The binder covered a patch of β-strands and adjoining loops on a clostridial protein, the thiamin/hydroxymethyl pyrimidine-binding YkoF putative domain-containing protein.

Target sequence, possibly a single domain: MLACEVALYPLGTAHYARIIKEALAAMPAGKVELEVGSRSTVIRGEDDEVWKAVRLLFGVAVKSGDAVMVLKVSNRCGCR

Starting minibinder, 71 residues: SPERLSLAERFRRYHRRNMAELRAELREARRRGGSRAGRREAREIVAAMRRRRRDAPVILRFLERIDRARQ

Predicted structure:
Amino acid sequence: MLACEVALYPLGTAHYARIIKEALAAMPAGKVELEVGSRSTVIRGEDDEVWKAVRLLFGVAVKSGDAVMVLKVSNRCGCR
Amino acid sequence: SPERLSLAERFRRYHRRNMAELRAELREARRRGGSRAGRREAREIVAAMRRRRRDAPVILRFLERIDRARQ
Repeated sequence: MLACEVALYPLGTAHYARIIKEALAAMPAGKVELEVGSRSTVIRGEDDEVWKAVRLLFGVAVKSGDAVMVLKVSNRCGCR
Repeated sequence: SPERLSLAERFRRYHRRNMAELRAELREARRRGGSRAGRREAREIVAAMRRRRRDAPVILRFLERIDRARQ
């Protein structure tokens, strides 16, 4: 079980909220817990599912230009 | 033009714009701040601003290294 905080810095044309919305639409339902904040998103769940979600999010982010992603990851997920 | 800017320069422009947007969002949330939702939103915005200020110099150093490697 992992917890990951993602801070995304999209340098292209898309805004943070649009990237998150598109990534959420592409994610399989029920695989991870998501807490979407103003400029960060916390992802919690099984290890492989968290890494898949992070990879998907970055993939969406770079579709509209260059991006920087900052990750904080812990094996103490804070899950229910 | 923006197309000719280095990654670090593009990030500095993004960061300045993003901080201005967050300040405006914070002012709006505080105008609504008589409610629990408004106060929670304001705290989340302040946290976002703190994270971005803390991370910006680290990100700039990283992007400057990338810019140099591409020369």

On the target, Tyr9, Pro10, Leu11, Val68 and Val70 formed a largely nonpolar surface, while Glu5, Ser38, Arg39, Ser40 and Asp66 offered polar and charged groups. Two binder helices lay across this site. All structures were computed models of the complex, and all binding outcomes were predicted from them, not measured. Each design was made from, and compared with, the best so far, called the working design.

## Design 1

The substitutions p.Glu25Gln and p.Ile59Leu altered a glutamate paired with target Arg39 and an isoleucine resting against target Tyr9, Val68 and Val70. Predicted binding was greatly reduced. The binder could not be placed reliably, and neither change could be singled out.

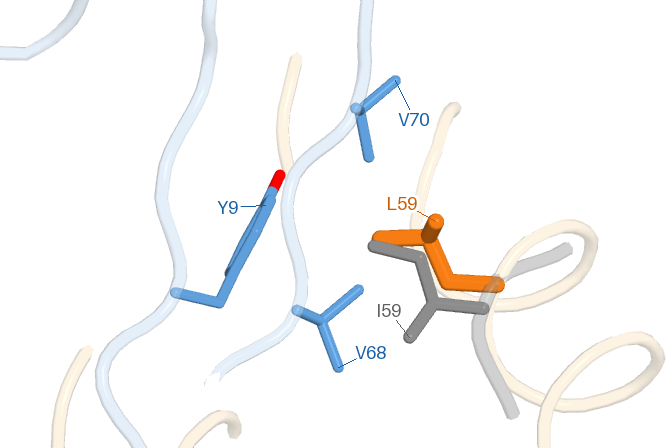
Binder p.Ile59Leu, old side chain gray and new orange, with target Tyr9, Val68 and Val70 in blue. Only one of the repeated predictions is pictured each time, with dashes for its possible hydrogen bonds; the text follows the consensus of the predictions, so the two can differ.

## Design 2

With p.Glu21Val, a nonpolar side chain replaced another salt-bridge partner of target Arg39. Predicted affinity fell. No dependable binding geometry emerged, so lost charge pairing was only a plausible explanation.

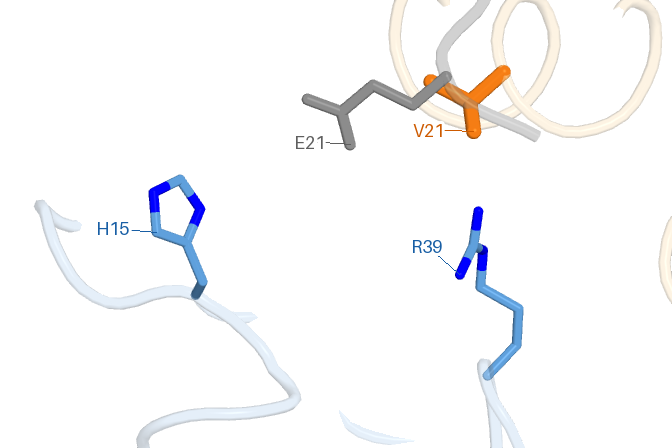
Binder p.Glu21Val with target His15 and Arg39.

## Design 3

Binder Ile45, which only grazed target Ser38, underwent p.Ile45His. Predicted binding was greatly improved, and this became the working design. The histidine hydrogen-bonded to that serine, probably suiting its hydroxyl better than a hydrocarbon had, although binder Arg51 lost its hydrogen bond to target Ser40.

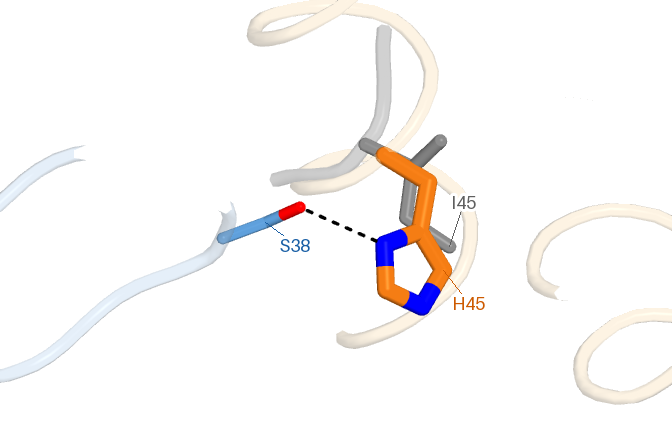
Binder p.Ile45His beside target Ser38.

## Design 4

The substitution p.Arg10Val removed an arginine that lay against target Asp66 in a salt bridge. It was predicted to diminish binding. Valine touched target Leu11 instead, apparently a poor exchange for the ion pair.

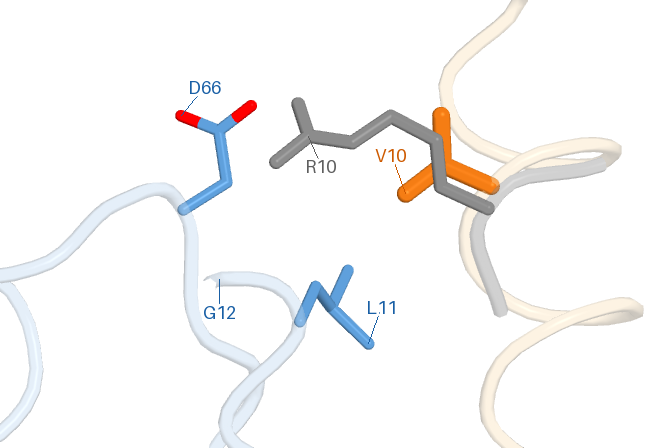
Binder p.Arg10Val with target Leu11, Gly12 and Asp66.

## Design 5

Here p.Tyr14Val accompanied p.Arg52Asn. The tyrosine had covered target Tyr9, Pro10 and Leu11; the arginine had hydrogen-bonded to the target backbone and touched target Tyr9 and the like-charged Arg39. Predicted binding was essentially unchanged. Valine retained only target Leu11, while asparagine hydrogen-bonded to target Tyr9, so a loss and a gain may have canceled.

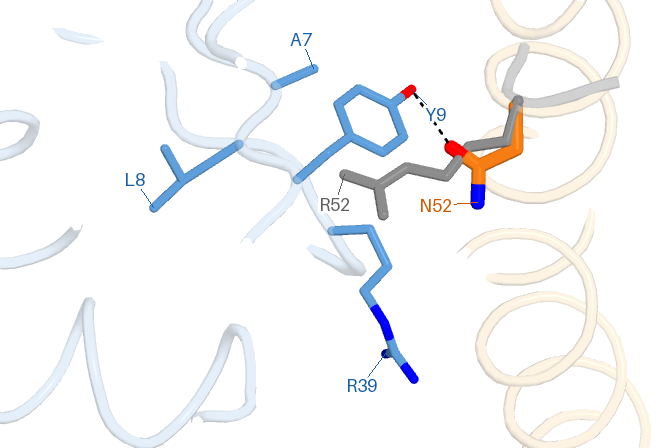
Binder p.Arg52Asn with target Ala7, Leu8, Tyr9 and Arg39.

## Design 6

The pair p.Arg10Met and p.Ile59Phe replaced the partner of target Asp66 and the isoleucine on target Tyr9, Val68 and Val70. Predicted affinity fell sharply. The binder's placement was uncertain; lost charge, an oversized ring or both may have been responsible.

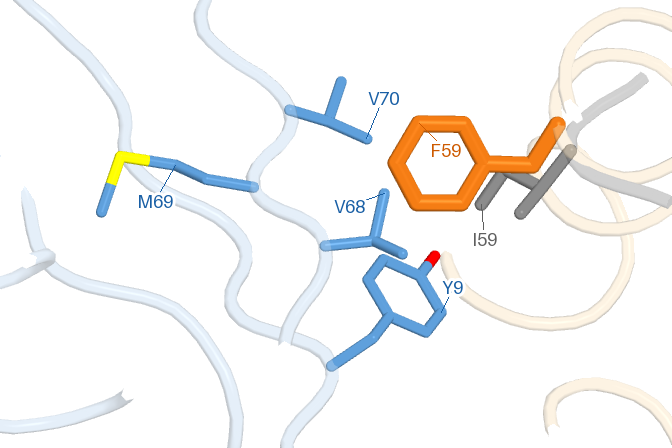
Binder p.Ile59Phe with target Tyr9, Val68, Met69 and Val70.

## Design 7

While p.Glu21Asp shortened a partner of target Arg39, p.Leu63Phe enlarged a residue touching target Val68. Together they were predicted to impair binding. Phenylalanine added contact with target Leu11, but aspartate scarcely reached the arginine. As in design 2, the missing salt bridge was a possible cause, though the ring could also have contributed.

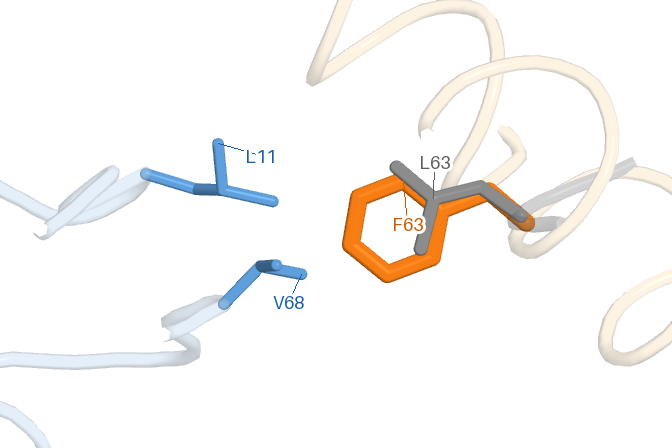
Binder p.Leu63Phe with target Leu11 and Val68.

## Design 8

The substitution p.Asp55His changed a residue then in faint contact with target Tyr9. Predicted affinity stayed about level. Histidine hydrogen-bonded to that tyrosine and lay against it and target Val70, but the added contacts brought no evident benefit, and it was not kept.

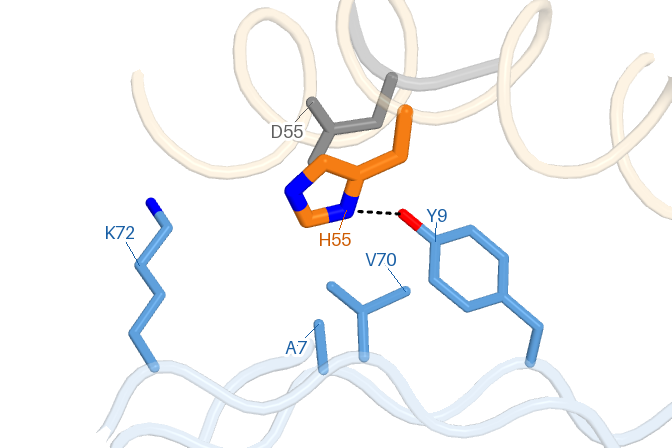
Binder p.Asp55His with target Ala7, Tyr9, Val70 and Lys72.

## Design 9

This time p.Tyr14Val came alone, removing the ring that spanned target Tyr9, Pro10 and Leu11. Predicted binding was reduced. Valine reached only the leucine and was probably too small for this surface. By inference, p.Arg52Asn had offset that cost in design 5.

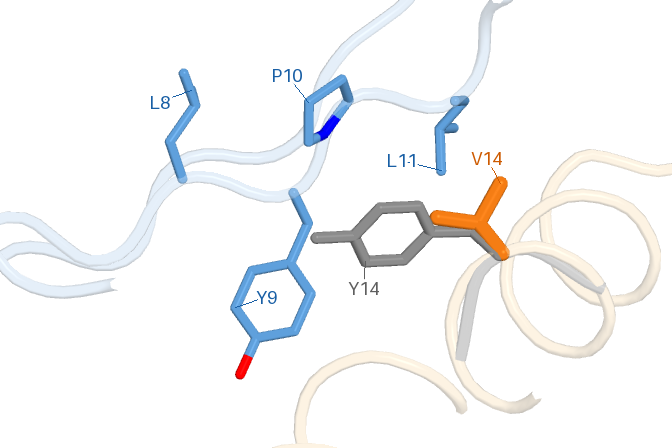
Binder p.Tyr14Val with target Leu8, Tyr9, Pro10 and Leu11.

## Design 10

In the working design, binder Asn18 merely brushed target Arg39, and p.Asn18Asp gave it a negative charge. Predicted affinity rose, and the substitution was carried forward. Aspartate formed a salt bridge with the arginine, suggesting a gain from complementary charge at nearly constant size.

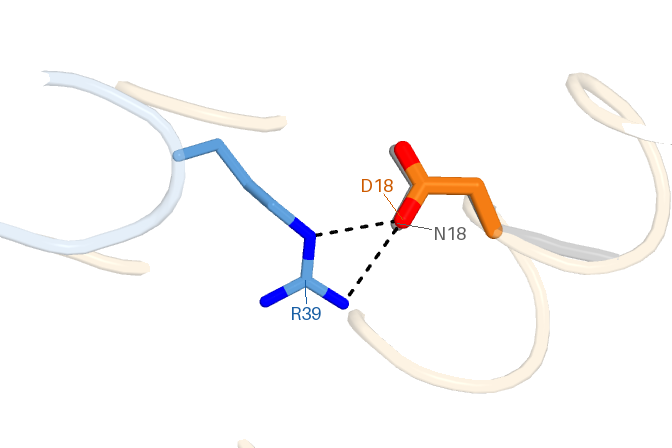
Binder p.Asn18Asp beside target Arg39.

## Design 11

With p.Phe11Ile, a branched side chain replaced a ring lying on target Tyr9 and Leu11. Predicted affinity fell. Isoleucine kept both neighbors and added target Val68, so its own contacts did not explain the result; elsewhere, binder Ala48 and Arg51 lost contacts with target Ser38.

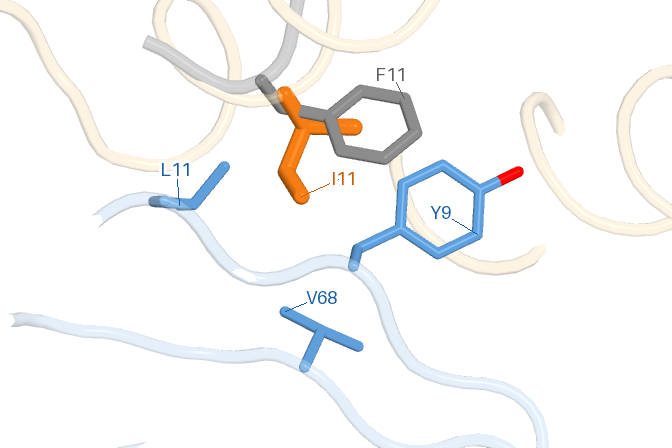
Binder p.Phe11Ile with target Tyr9, Leu11 and Val68.

## Design 12

The substitutions p.Arg4Asp and p.Val46Glu affected a loop residue and a helix residue, neither in sustained contact with the target. Predicted binding was about unchanged, and neither was retained. The new acids also stayed clear of the target, probably too distant to matter.

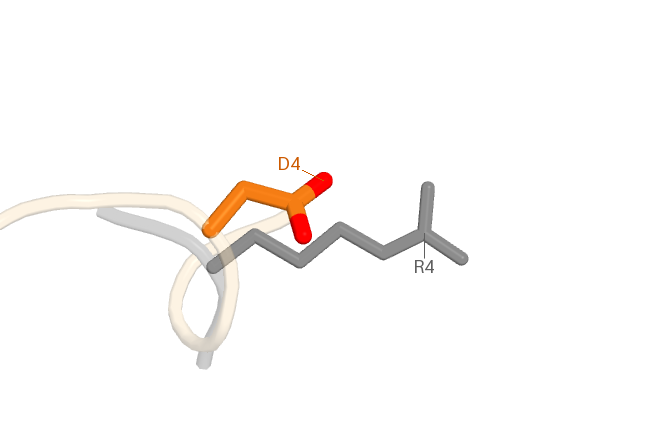
Binder p.Arg4Asp, with no target residue near enough to draw.

## Design 13

Next, p.Glu25Arg reversed a charge paired with target Arg39, and p.Arg51Ser removed a hydrogen-bond donor to the backbone of target Ser38. Predicted affinity hardly moved, and the working design stood. The new arginine sat near target Arg39, and serine only skimmed target Tyr9. These contacts did not explain the tolerance, but both original interactions appeared dispensable here.

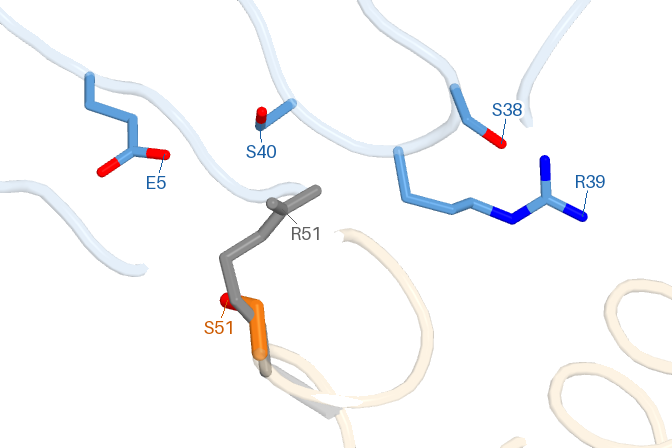
Binder p.Arg51Ser with target Glu5, Ser38, Arg39 and Ser40.

## Design 14

Both p.Leu22Arg and p.Glu25Phe changed neighbors of target Arg39, one nestled against it and one salt-bridged to it. They were predicted to diminish binding severely, and no trustworthy arrangement was found. Since binder position 25 had tolerated charge reversal, suspicion fell on the positive charge at 22, without clearing phenylalanine.

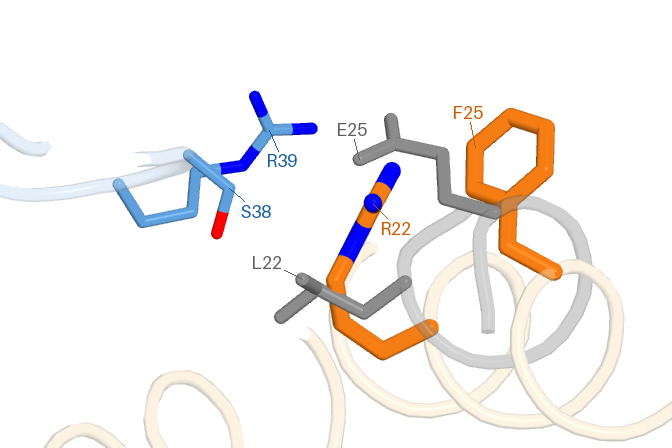
Binder p.Leu22Arg and p.Glu25Phe with target Ser38 and Arg39.

## Design 15

This design combined p.Val46Ala, away from the interface, with p.Arg52Gln. The arginine had hydrogen-bonded to the backbone of target Leu8 and touched target Tyr9 and Arg39. The pair was predicted to boost binding, and both entered the working design.

Alanine made no lasting contact, glutamine stayed against target Tyr9, and binder Arg51 regained its bonds to target Glu5 and Ser40. Relief of repulsion from target Arg39 was the likely reason, consistent with design 5, although neither substitution was tested alone.

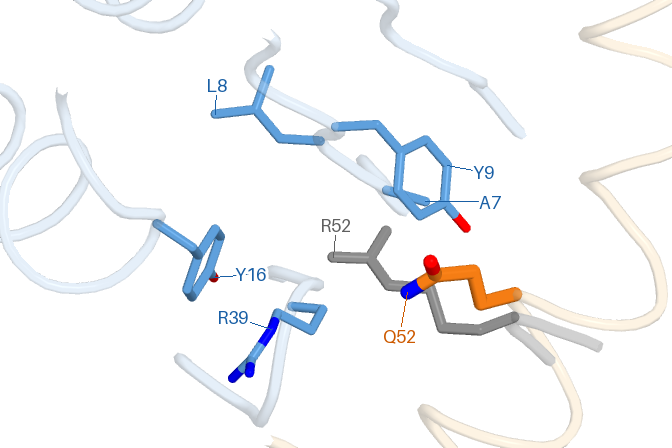
Binder p.Arg52Gln with target residues including Leu8, Tyr9 and Arg39.

## Design 16

The substitution p.Ile59Val trimmed the residue on target Tyr9, Val68 and Val70, while p.Leu63Arg replaced another neighbor of target Val68. Predicted binding was much reduced. Valine no longer reached target Val70, arginine shifted to target Leu11, and binder Arg10 and Tyr14 lost interactions. Less bulk and added charge may both have unsettled the nonpolar patch.

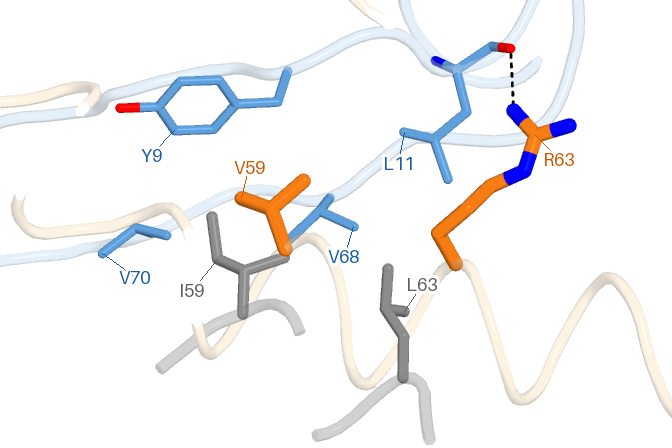
Binder p.Ile59Val and p.Leu63Arg with target Tyr9, Leu11, Val68 and Val70.

## Design 17

Here p.Arg10Trp replaced the partner of target Asp66, and p.Gln52Arg reverted the glutamine on target Tyr9. Predicted affinity fell steeply. Tryptophan lay on target Leu11 without the salt bridge, and the restored arginine again approached target Arg39. Lost attraction and renewed repulsion probably combined.

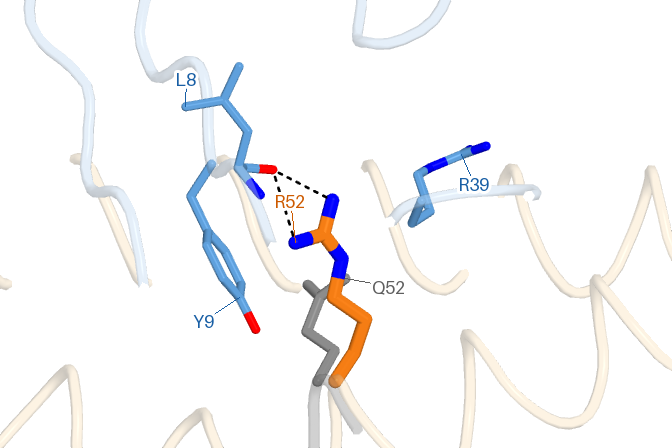
Binder p.Gln52Arg with target Leu8, Tyr9 and Arg39.

## Design 18

The pair p.Arg10Tyr and p.Tyr14Thr changed the arginine at target Asp66 and the ring over target Tyr9, Pro10 and Leu11. It was predicted to impair binding greatly. The new tyrosine met target Leu11, threonine made only glancing contacts, and binder Asp18 lost its salt bridge to target Arg39. The costs seen in designs 4 and 9 may have accumulated.

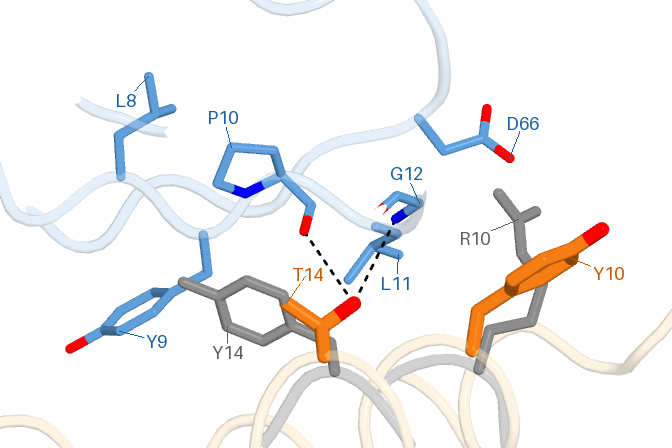
Binder p.Arg10Tyr and p.Tyr14Thr with target residues including Tyr9, Pro10, Leu11 and Asp66.

## What the predictions favored

Design 15 was the best overall, carrying p.Asn18Asp, p.Ile45His, p.Val46Ala and p.Arg52Gln. Its predicted binding was greatly improved over the start, and its interface was modeled with confidence.

Final sequence: SPERLSLAERFRRYHRRDMAELRAELREARRRGGSRAGRREAREHAAAMRRQRRDAPVILRFLERIDRARQ

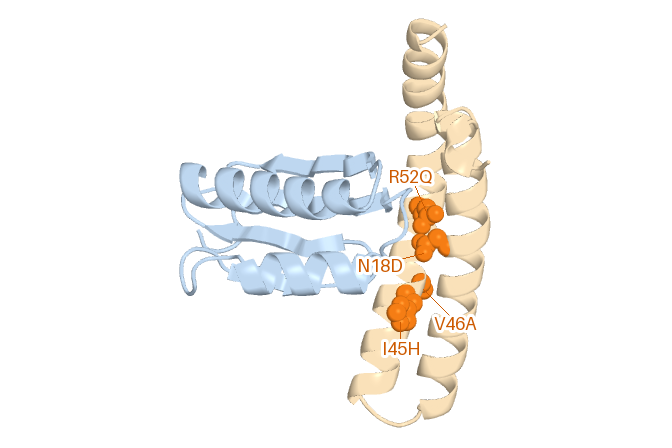
The final complex, with the target pale blue, the binder pale orange and side chains differing from the start as orange spheres.

Around target Arg39, the predictions favored acidic binder residues of suitable reach, Asp18 and Glu21, with a neutral amide at 52 and probably leucine at 22. They also favored binder His45 as a hydrogen-bond partner for target Ser38, and binder Arg10 opposite target Asp66. Binder positions 4, 25, 46, 51 and 55 tolerated at least some change.

On the nonpolar patch, they favored aromatic binder Phe11 and Tyr14 and aliphatic Ile59 and Leu63, although the latter two were varied only in paired substitutions. The changes to avoid, on these predictions, were shrinking those rings, disturbing that aliphatic fit, removing the charge at binder position 10, and probably placing positive charge at 22 or 52, beside target Arg39.